Student: The target is the divalent-cation tolerance protein CutA from Sphingomonadales: MSHDGPISVYIMCSALGEAQEIARALVEERLAACCNILGQAKSIYRWEGAVETGAEFPVVAKTMGHNFDALAARVKALHGFSVPAITAWPIVETTPEYGAWIEENCRAVS

The starting binder is an antibody Fv: VH: QVQLVQSGAEVKKPGASVKVSCKGSGYTFTRSIMHWVRQAPGQRLEWIGEIDPKDGDTKYNQKFKGRVTLTVDISASTAYMELSSLRSEDTAVYYCARIPLSPHIPPALDIWGQGTLVTVSS VL: DVVMTQSPLSLPVTPGEPASISCRSSQSFNSFKEKSLFNWYLQKPGQSPQLLIYGVTNRFSGVPDRFSGSGSGTDFTLKISRVEAEDVGVYYCMQLVQIPHTFGQGTKVEIK

Structure prediction before any mutation:
């Protein structure tokens, strides 16, 4: 599914070094205009009948919706988890200058 | 609670085939990749191949390609490894082991079957 | 094929003392993805292998904190800070980076 406009993409990483590697690659390859690496998150989840706890590092990437599939594929290629958590939210409003900046700084529709 | 239980030991003659079963319990069978590994007496562990139960996709160690076939029966939560044209060198303990498909940990063989001794002798 | 070379192959230890096992890969593992695909296993006498360390440094559930892993590139190390009698067995490193997936030769740890 492709959102027609800018999106934020939320990516859960296992370590700060992984988050930095992924964030750098996405920006360098113009799959995202920028990435924010957030502080450590405490993950609580159900797995095979148990509730487990882990420590993870979220990355928020800003890009255009048409780039989601390429961005997700690149994250999967770099990510250590078997099924990386990659989710996107539409940017429903932003300032005109910032929206234009996102579009100018990632891959155009091909 | 998560278990892999393999079929019993087998004795075969050279040139025969063997089919080892591996039944999974305590987890969703299709949310893991099943791997097969063998260990000849006094030797290191040797990877044979893997199968994705969801779609039956397989990858094989080229050393065994042409002689090994991996299959699954999803309804029985069971994986099978068939090795044909057996030689004395194929005498080994054969293990199944899973890699769970988790959004929170990297791939690793976290649960192993008890092993199945296959003896090939004339 | 990626060749995994362990040293020593035999490691007699006195209980309570540290132990260190080295694994060298014929190919460098530098990215986080590649390092996440490097694991250690312990095969106790008469048992199936069991996962000990995954992703170079992470202890699997139930593994005591006396076990630690480290390394990058071609050189990886498993350390046991104070060996106990239950730690005897053969230790294997393994890579899942490339097919065929390969194991080291094994390091047999035993009480002397």
């Amino acid at each position: 599914m492709s959102h027609d406009g800018p999106i934020s993409v939320y990516i859960m990483c296992s370590a700060l070094g992984e988050a930095q590697e992924i964030a750098r690659a996405l920006v360098e390859e113009r799959l995202a205009a920028c990435c924010n690496i957030l502080g450590q998150a405490k993950s609580i989840y159900r797995w095979e009948g148990a509730v487990e706890t882990g420590a993870e590092f979220p990355v928020v990437a800003k890009t255009m919706g048409h780039n989601f599939d390429a961005l997700a594929a690149r994250v999967k290629a770099l990510h250590g988890f078997s099924v990386p958590a990659i989710t996107a939210w539409p940017i429903v409003e932003t300032t005109p200058e910032y929206g234009a900046w996102i579009e100018e700084n990632c891959r155009a529709v091909s | 609670q998560v278990q892999l239980v393999q079929s019993g030991a087998e004795v075969k003659k050279p040139g025969a085939s063997v089919k080892v079963s591996c039944k999974g319990s305590g987890y969703t069978f299709t949310r893991s990749i099943m791997h097969w590994v063998r260990q000849a007496p006094g030797q290191r562990l040797e990877w044979i191949g893997e199968i994705d139960p969801k779609d039956g996709d397989t990858k094989y160690n080229q050393k065994f390609k042409g002689r090994v076939t991996l299959t699954v029966d999803i309804s029985a939560s069971t994986a099978y490894m068939e090795l044909s044209s057996l030689r004395s060198e194929d005498t080994a303990v054969y293990y199944c082991a899973r890699i769970p498909l988790s959004p929170h940990i990297p791939p690793a063989l976290d649960i192993w079957g008890q092993g199945t001794l296959v003896t090939v002798s004339s | 094929d990626v060749v995994m070379t362990q040293s020593p192959l035999s490691l007699p230890v006195t209980p309570g003392e540290p132990a260190s096992i080295s694994c060298r890969s014929s190919q460098s593992f530098n990215s986080f993805k590649e390092k996440s695909l490097f694991n250690w296993y312990l095969q106790k006498p008469g048992q199936s292998p069991q996962l000990l360390i995954y992703g170079v440094t992470n202890r699997f559930s139930g593994v005591p904190d006396r076990f630690s892993g480290s390394g990058s590139g071609t050189d990886f190390t498993l350390k046991i800070s104070r060996v106990e009698a239950e730690d005897v067995g053969v230790y294997y490193c393994m890579q899942l980076v490339q097919i065929p997936h390969t194991f080291g030769q094994g390091t047999k740890v035993e009480i002397k």

How does it sit on the target?

Tutor: Every structure and effect on binding here is a prediction model's informed guess, not a measurement. Numbering runs sequentially along each chain.

Heavy CDR-H3 lies against the target's Y45, W47 and F81, and the backbones of heavy P100, S102 and I105 hydrogen-bond to the target loop at S82 and V83. Heavy R98 forms a salt bridge with target E48, and heavy H104 hydrogen-bonds to target E56. In CDR-L1, light F32 rests on the target helix bearing G17, E18 and E21, while light K33 and S36 meet the target stretch from K76 to G80.

Student: Is the first trial, heavy P103M, a favourable change for binding?

Tutor: Yes, it is predicted to be favourable, and it becomes the template, the best design so far. The CDR-H3 proline only grazes target W47, E56, F81 and V83. Methionine settles against V83, and heavy P106 gains contact with target G80. A longer hydrophobic side chain probably reaches the valine more easily.

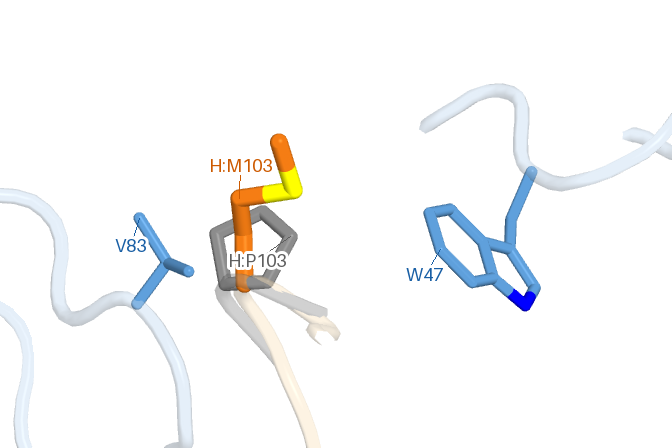
Heavy P103M with target W47 and V83, the old side chain in gray, the new in orange and target residues in blue. The close-ups each come from a single predicted structure, whose polar contacts are dashed; the discussion ignores those that don't recur across predictions.

Student: Can I order heavy S102M without worrying about losing binding?

Tutor: No, predicted binding drops, so serine stays. Methionine keeps the backbone bonds to target S82 and V83 and lies against Y45 and W47. However, heavy P100 loses its hydrogen bond to target S82, and heavy P106 leaves target G80. Accommodating methionine seems to disturb the rest of the loop.

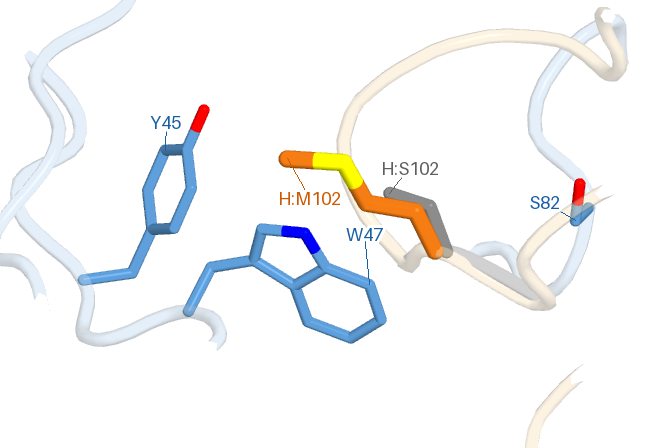
Heavy S102M with target Y45, W47 and S82.

Student: Does light F32Y strengthen binding?

Tutor: No, modelled binding stays about the same, and the template keeps phenylalanine. Either ring covers target G17 and E18, with a backbone hydrogen bond to E21. The added hydroxyl finds no apparent partner.

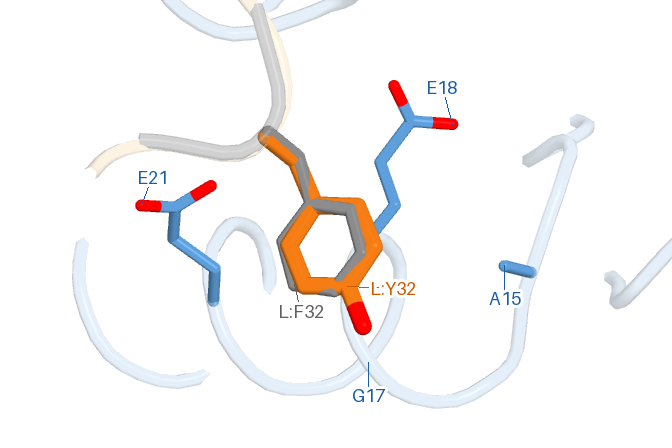
Light F32Y with target A15, G17, E18 and E21.

Student: Does heavy I105R compromise recognition of the target?

Tutor: No, recognition is predicted to improve, and arginine joins the template. Isoleucine offers only a backbone bond to target S82. Arginine keeps that and adds a salt bridge to target E52, so its long, positive side chain plausibly exploits an acid that isoleucine cannot use.

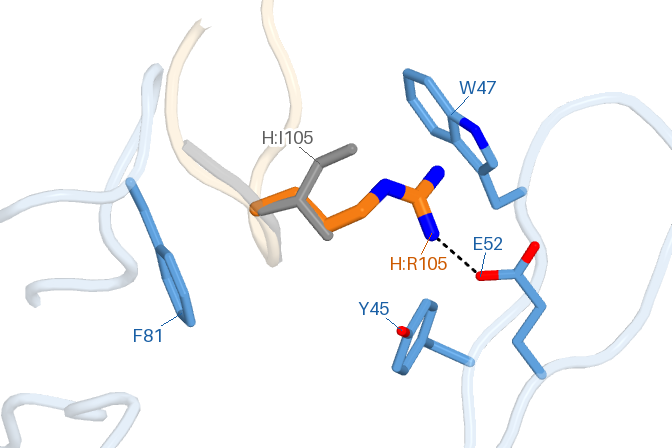
Heavy I105R with target Y45, W47, E52 and F81.

Student: Summarise the binding consequence of heavy P100S with light S36Y.

Tutor: Greatly reduced binding is predicted, and neither replacement is kept. In the template, heavy P100 rests on target W47 and bonds through its backbone to S82, while light S36 just brushes target G80. The variant cannot be placed reliably, so there are no new contacts to explain the result. Losing proline's rigidity or crowding in a tyrosine could each be responsible.

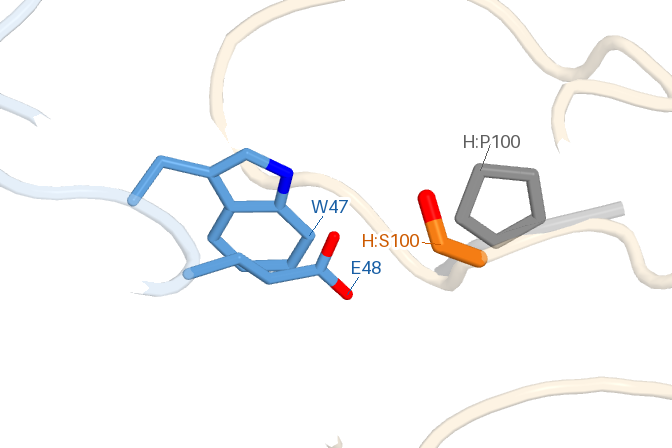
Heavy P100S with target W47 and E48.

Student: Is heavy S102L together with heavy R105S favourable?

Tutor: No, the prediction is strongly unfavourable, and the template stands. Leucine retains serine's contact with target W47 and the backbone bonds to S82 and V83. Heavy S105 keeps its backbone bond to target S82 but gives up the salt bridge to E52. That lost charge pair is a likely contributor, though leucine's branched bulk may also cost something.

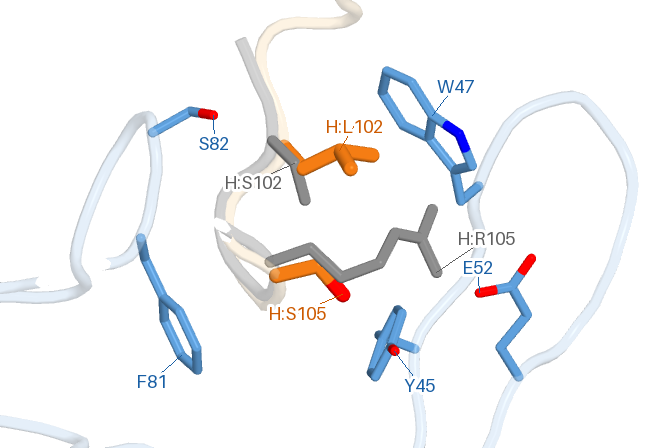
Heavy S102L and R105S with target Y45, W47, E52, F81 and S82.

Student: Can I order light F32P without losing binding?

Tutor: No, binding is expected to fall, so it is dropped. Phenylalanine here touches target A15 and E18, and its backbone bonds to E21. Proline touches G17, E18 and E21 but lacks the amide hydrogen for such a bond. Light K33 gains a bond to the backbone of target A77, evidently too little to compensate. The missing aromatic surface or a constrained backbone could explain the decline.

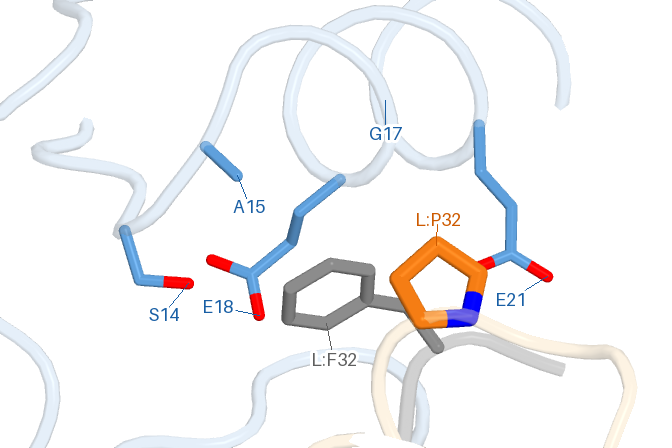
Light F32P with target S14, A15, G17, E18 and E21.

Student: Does light F38L strengthen binding?

Tutor: No, computed binding is about the same, and phenylalanine remains. Neither residue at this CDR-L1 position touches the target consistently, and the antibody seems to tolerate the smaller hydrophobic group.

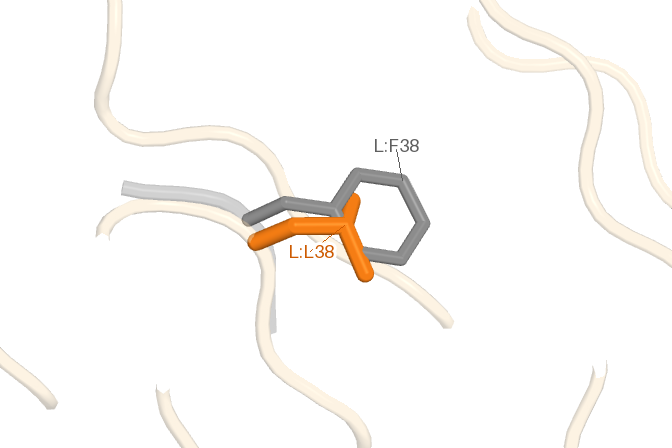
Light F38L, with no target residue near enough to draw.

Student: Do heavy R98I and heavy S102D together compromise recognition?

Tutor: Yes, severely in the prediction, so both are discarded. Isoleucine loses arginine's salt bridge to target E48 and finds no lasting contact. Aspartate still touches target W47, but loses the backbone bonds to S82 and V83 and sits near the like charge of E52. Heavy R105 also loses its bridge to that glutamate, while heavy T28 gains hydrogen bonds to target E48. A more negative loop probably suits this acidic patch poorly, but the blame cannot be divided between the replacements.

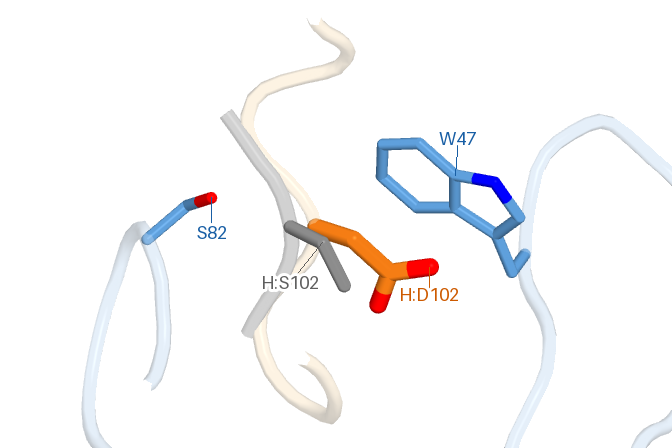
Heavy S102D with target W47 and S82.

Student: Summarise what heavy P100H does to binding.

Tutor: Predicted binding is reduced, and proline stays. Histidine still leans on target W47, but the backbone hydrogen bond to S82 disappears. Proline restricts the backbone and may hold CDR-H3 in the shape that bond needs.

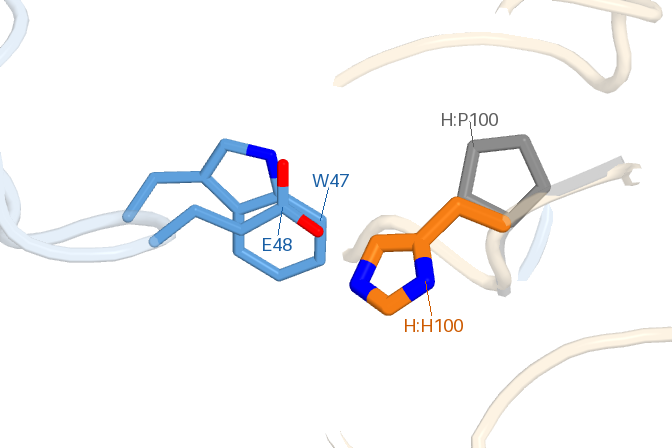
Heavy P100H with target W47 and E48.

Student: Is heavy S102H with light F29M a favourable change?

Tutor: Yes, it is modelled as favourable, and both enter the template. Histidine preserves serine's contact with target W47 and the backbone bonds to S82 and V83, and also reaches Y45. Heavy R31 in CDR-H1 now meets target W47 too. Light position 29, in CDR-L1, has no stable target contact before or after. The contacts point toward histidine, though this trial alone cannot separate the two.

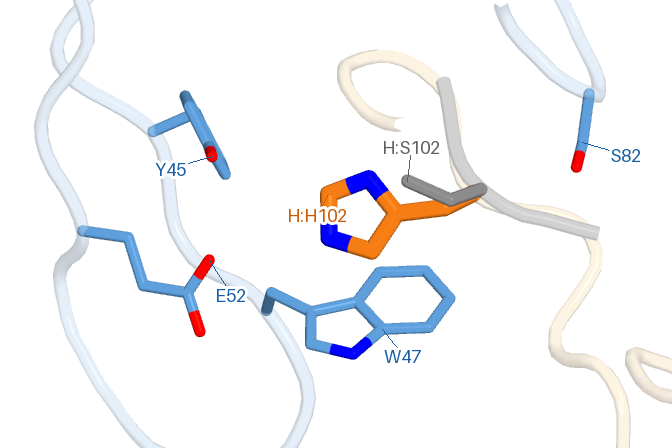
Heavy S102H with target Y45, W47, E52 and S82.

Student: Can I order light S31R without worrying about binding?

Tutor: Yes, binding is expected to hold steady, though the template keeps serine. This CDR-L1 serine scarcely reaches target E21, whereas arginine forms a salt bridge with it. Perhaps the cost of ordering and desolvating a long charged side chain cancels the attraction.

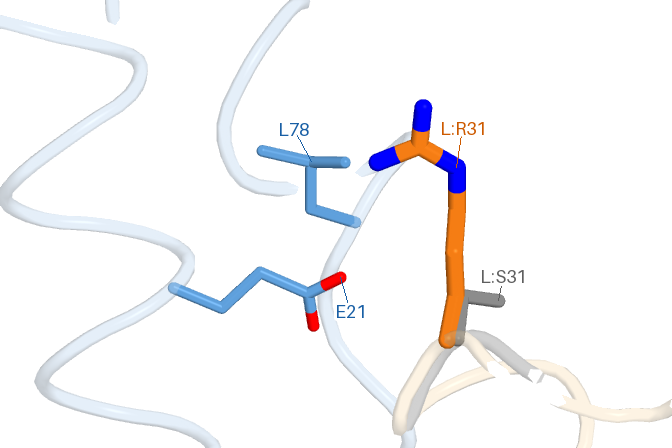
Light S31R with target E21 and L78.

Student: Does light K33E strengthen binding?

Tutor: No, modelled binding weakens, so lysine is retained. Both residues lie against target L78 and H79, but glutamate loses the hydrogen bond to the backbone of K76. Light F32 also loses its bond to target E21. Lysine can donate to a carbonyl near the end of a helix, where a negative charge is probably less welcome.

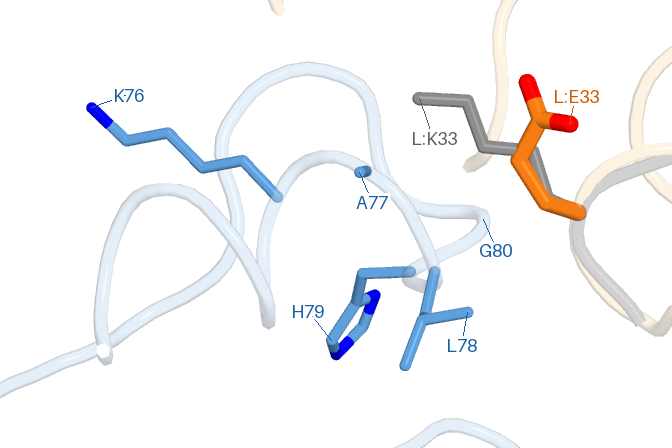
Light K33E with target K76, A77, L78, H79 and G80.

Student: Do light F32R and light S36R together compromise recognition?

Tutor: Yes, predicted recognition suffers, and neither is carried forward. Light R32 still touches target G17, bonds to its backbone and bridges to E21, but loses phenylalanine's packing against E18 and backbone bond to E21. Light R36 keeps serine's contact with target G80, adding a hydrogen bond to S14 and a salt bridge to E18. These extra polar contacts don't explain the decline. Losing the ring or clustering positive charges might outweigh them.

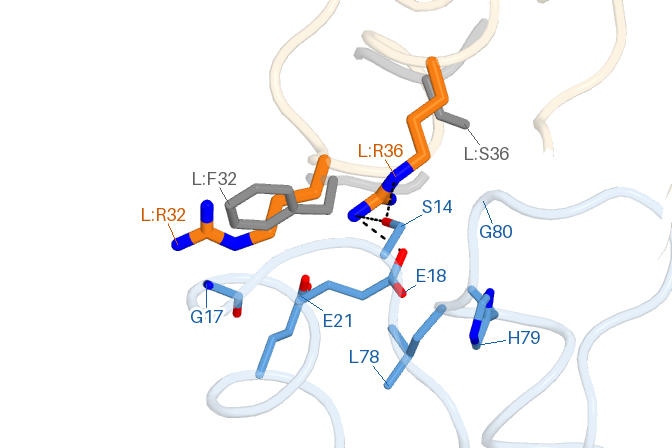
Light F32R and S36R with target S14, G17, E18, E21, L78, H79 and G80.

Student: Summarise the binding consequence of heavy H102S.

Tutor: Computed binding is reduced, so histidine stays. Serine holds on to target W47 and the backbone bonds to S82 and V83, but loses Y45, and heavy R31 no longer touches target W47. Because light M29 remains in place, this trial isolates a benefit from histidine. Methionine also reaches target Y45 yet fares worse than serine, so I infer that a compact, flat ring fits these aromatics with less disturbance to the loop.

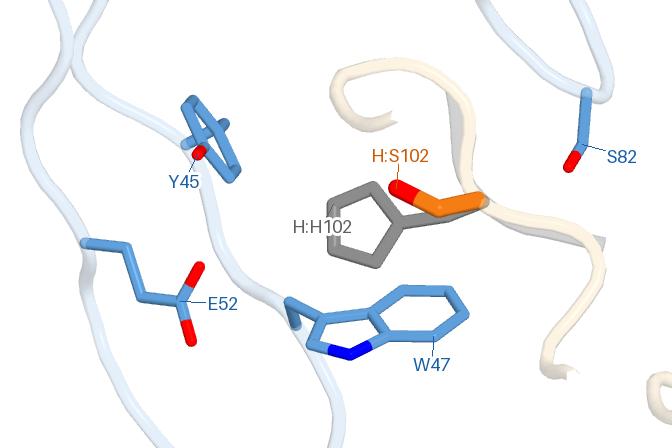
Heavy H102S with target Y45, W47, E52 and S82.

Student: Is light S31I favourable for binding?

Tutor: It is predicted to be neutral, and is not adopted. Isoleucine presses against target E21, which serine only skims. A hydrophobic group probably gains little beside a charged glutamate.

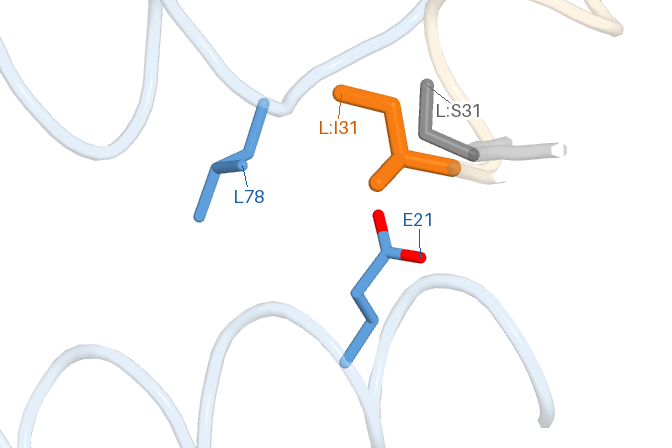
Light S31I with target E21 and L78.

Student: Can I order light F32Y on the current template without losing binding?

Tutor: Yes, predicted binding holds steady, and phenylalanine again stays. Tyrosine covers the same target G17 and E18, although the backbone bond to E21 is lost and light K33 slips off target H79. That suggests the aromatic packing matters more than this particular hydrogen bond.

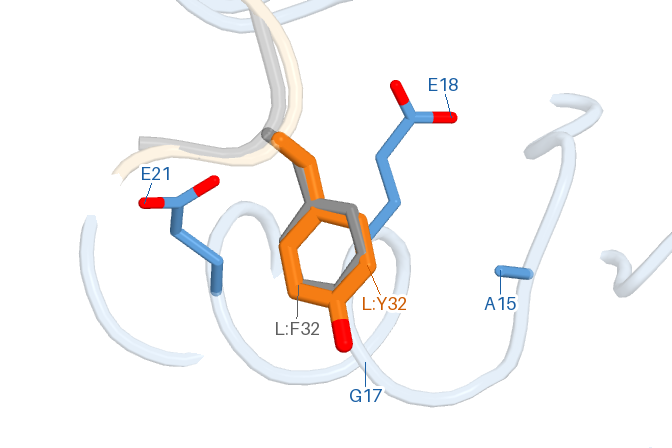
Light F32Y with target A15, G17, E18 and E21.

Student: Which design is best overall?

Tutor: The template carrying heavy S102H, P103M and I105R with light F29M, which is predicted to bind far better than the start and has a confidently modelled interface. Its sequence is: VH: QVQLVQSGAEVKKPGASVKVSCKGSGYTFTRSIMHWVRQAPGQRLEWIGEIDPKDGDTKYNQKFKGRVTLTVDISASTAYMELSSLRSEDTAVYYCARIPLHMHRPPALDIWGQGTLVTVSS VL: DVVMTQSPLSLPVTPGEPASISCRSSQSMNSFKEKSLFNWYLQKPGQSPQLLIYGVTNRFSGVPDRFSGSGSGTDFTLKISRVEAEDVGVYYCMQLVQIPHTFGQGTKVEIK

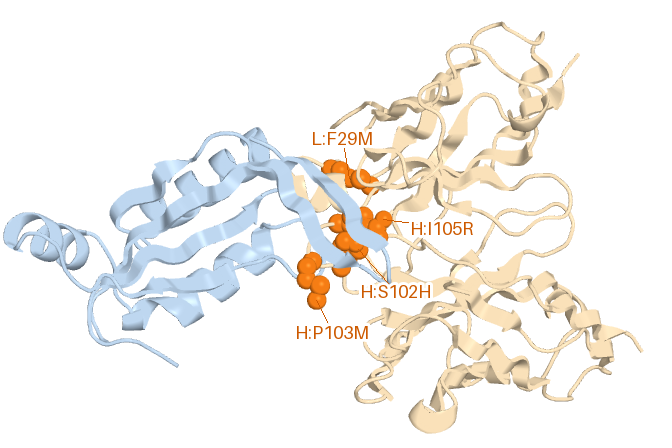
The whole final complex, with the target in pale blue, the binder in pale orange and side chains that differ from the start as orange spheres.

Student: What does this target want from a binder?

Tutor: The predictions favour a CDR-H3 whose backbone bonds to target S82 and V83 while its side chains cover Y45, W47 and F81. That means proline at heavy 100, histidine at heavy 102 and methionine at heavy 103 to reach target V83. Arginine is favoured at heavy 105, although its bridge to target E52 is absent from the final model, leaving that explanation uncertain. Heavy R98 looks worth keeping opposite target E48, though it is never replaced alone. Heavy Y27, R31, H104 and P106 also make contact but are untested.

On the light chain, the predictions favour an aromatic ring at 32 and lysine at 33. Serine is the cautious choice at light 36, since larger residues appear only in paired trials that lose ground. Light 31 and 38 tolerate the replacements tried without gain, and light M29 has no demonstrated benefit of its own.

They argue against acids at light 33 and probably heavy 102, methionine and possibly leucine at heavy 102, and giving up the heavy P100 proline or the light F32 ring, even where a variant adds salt bridges.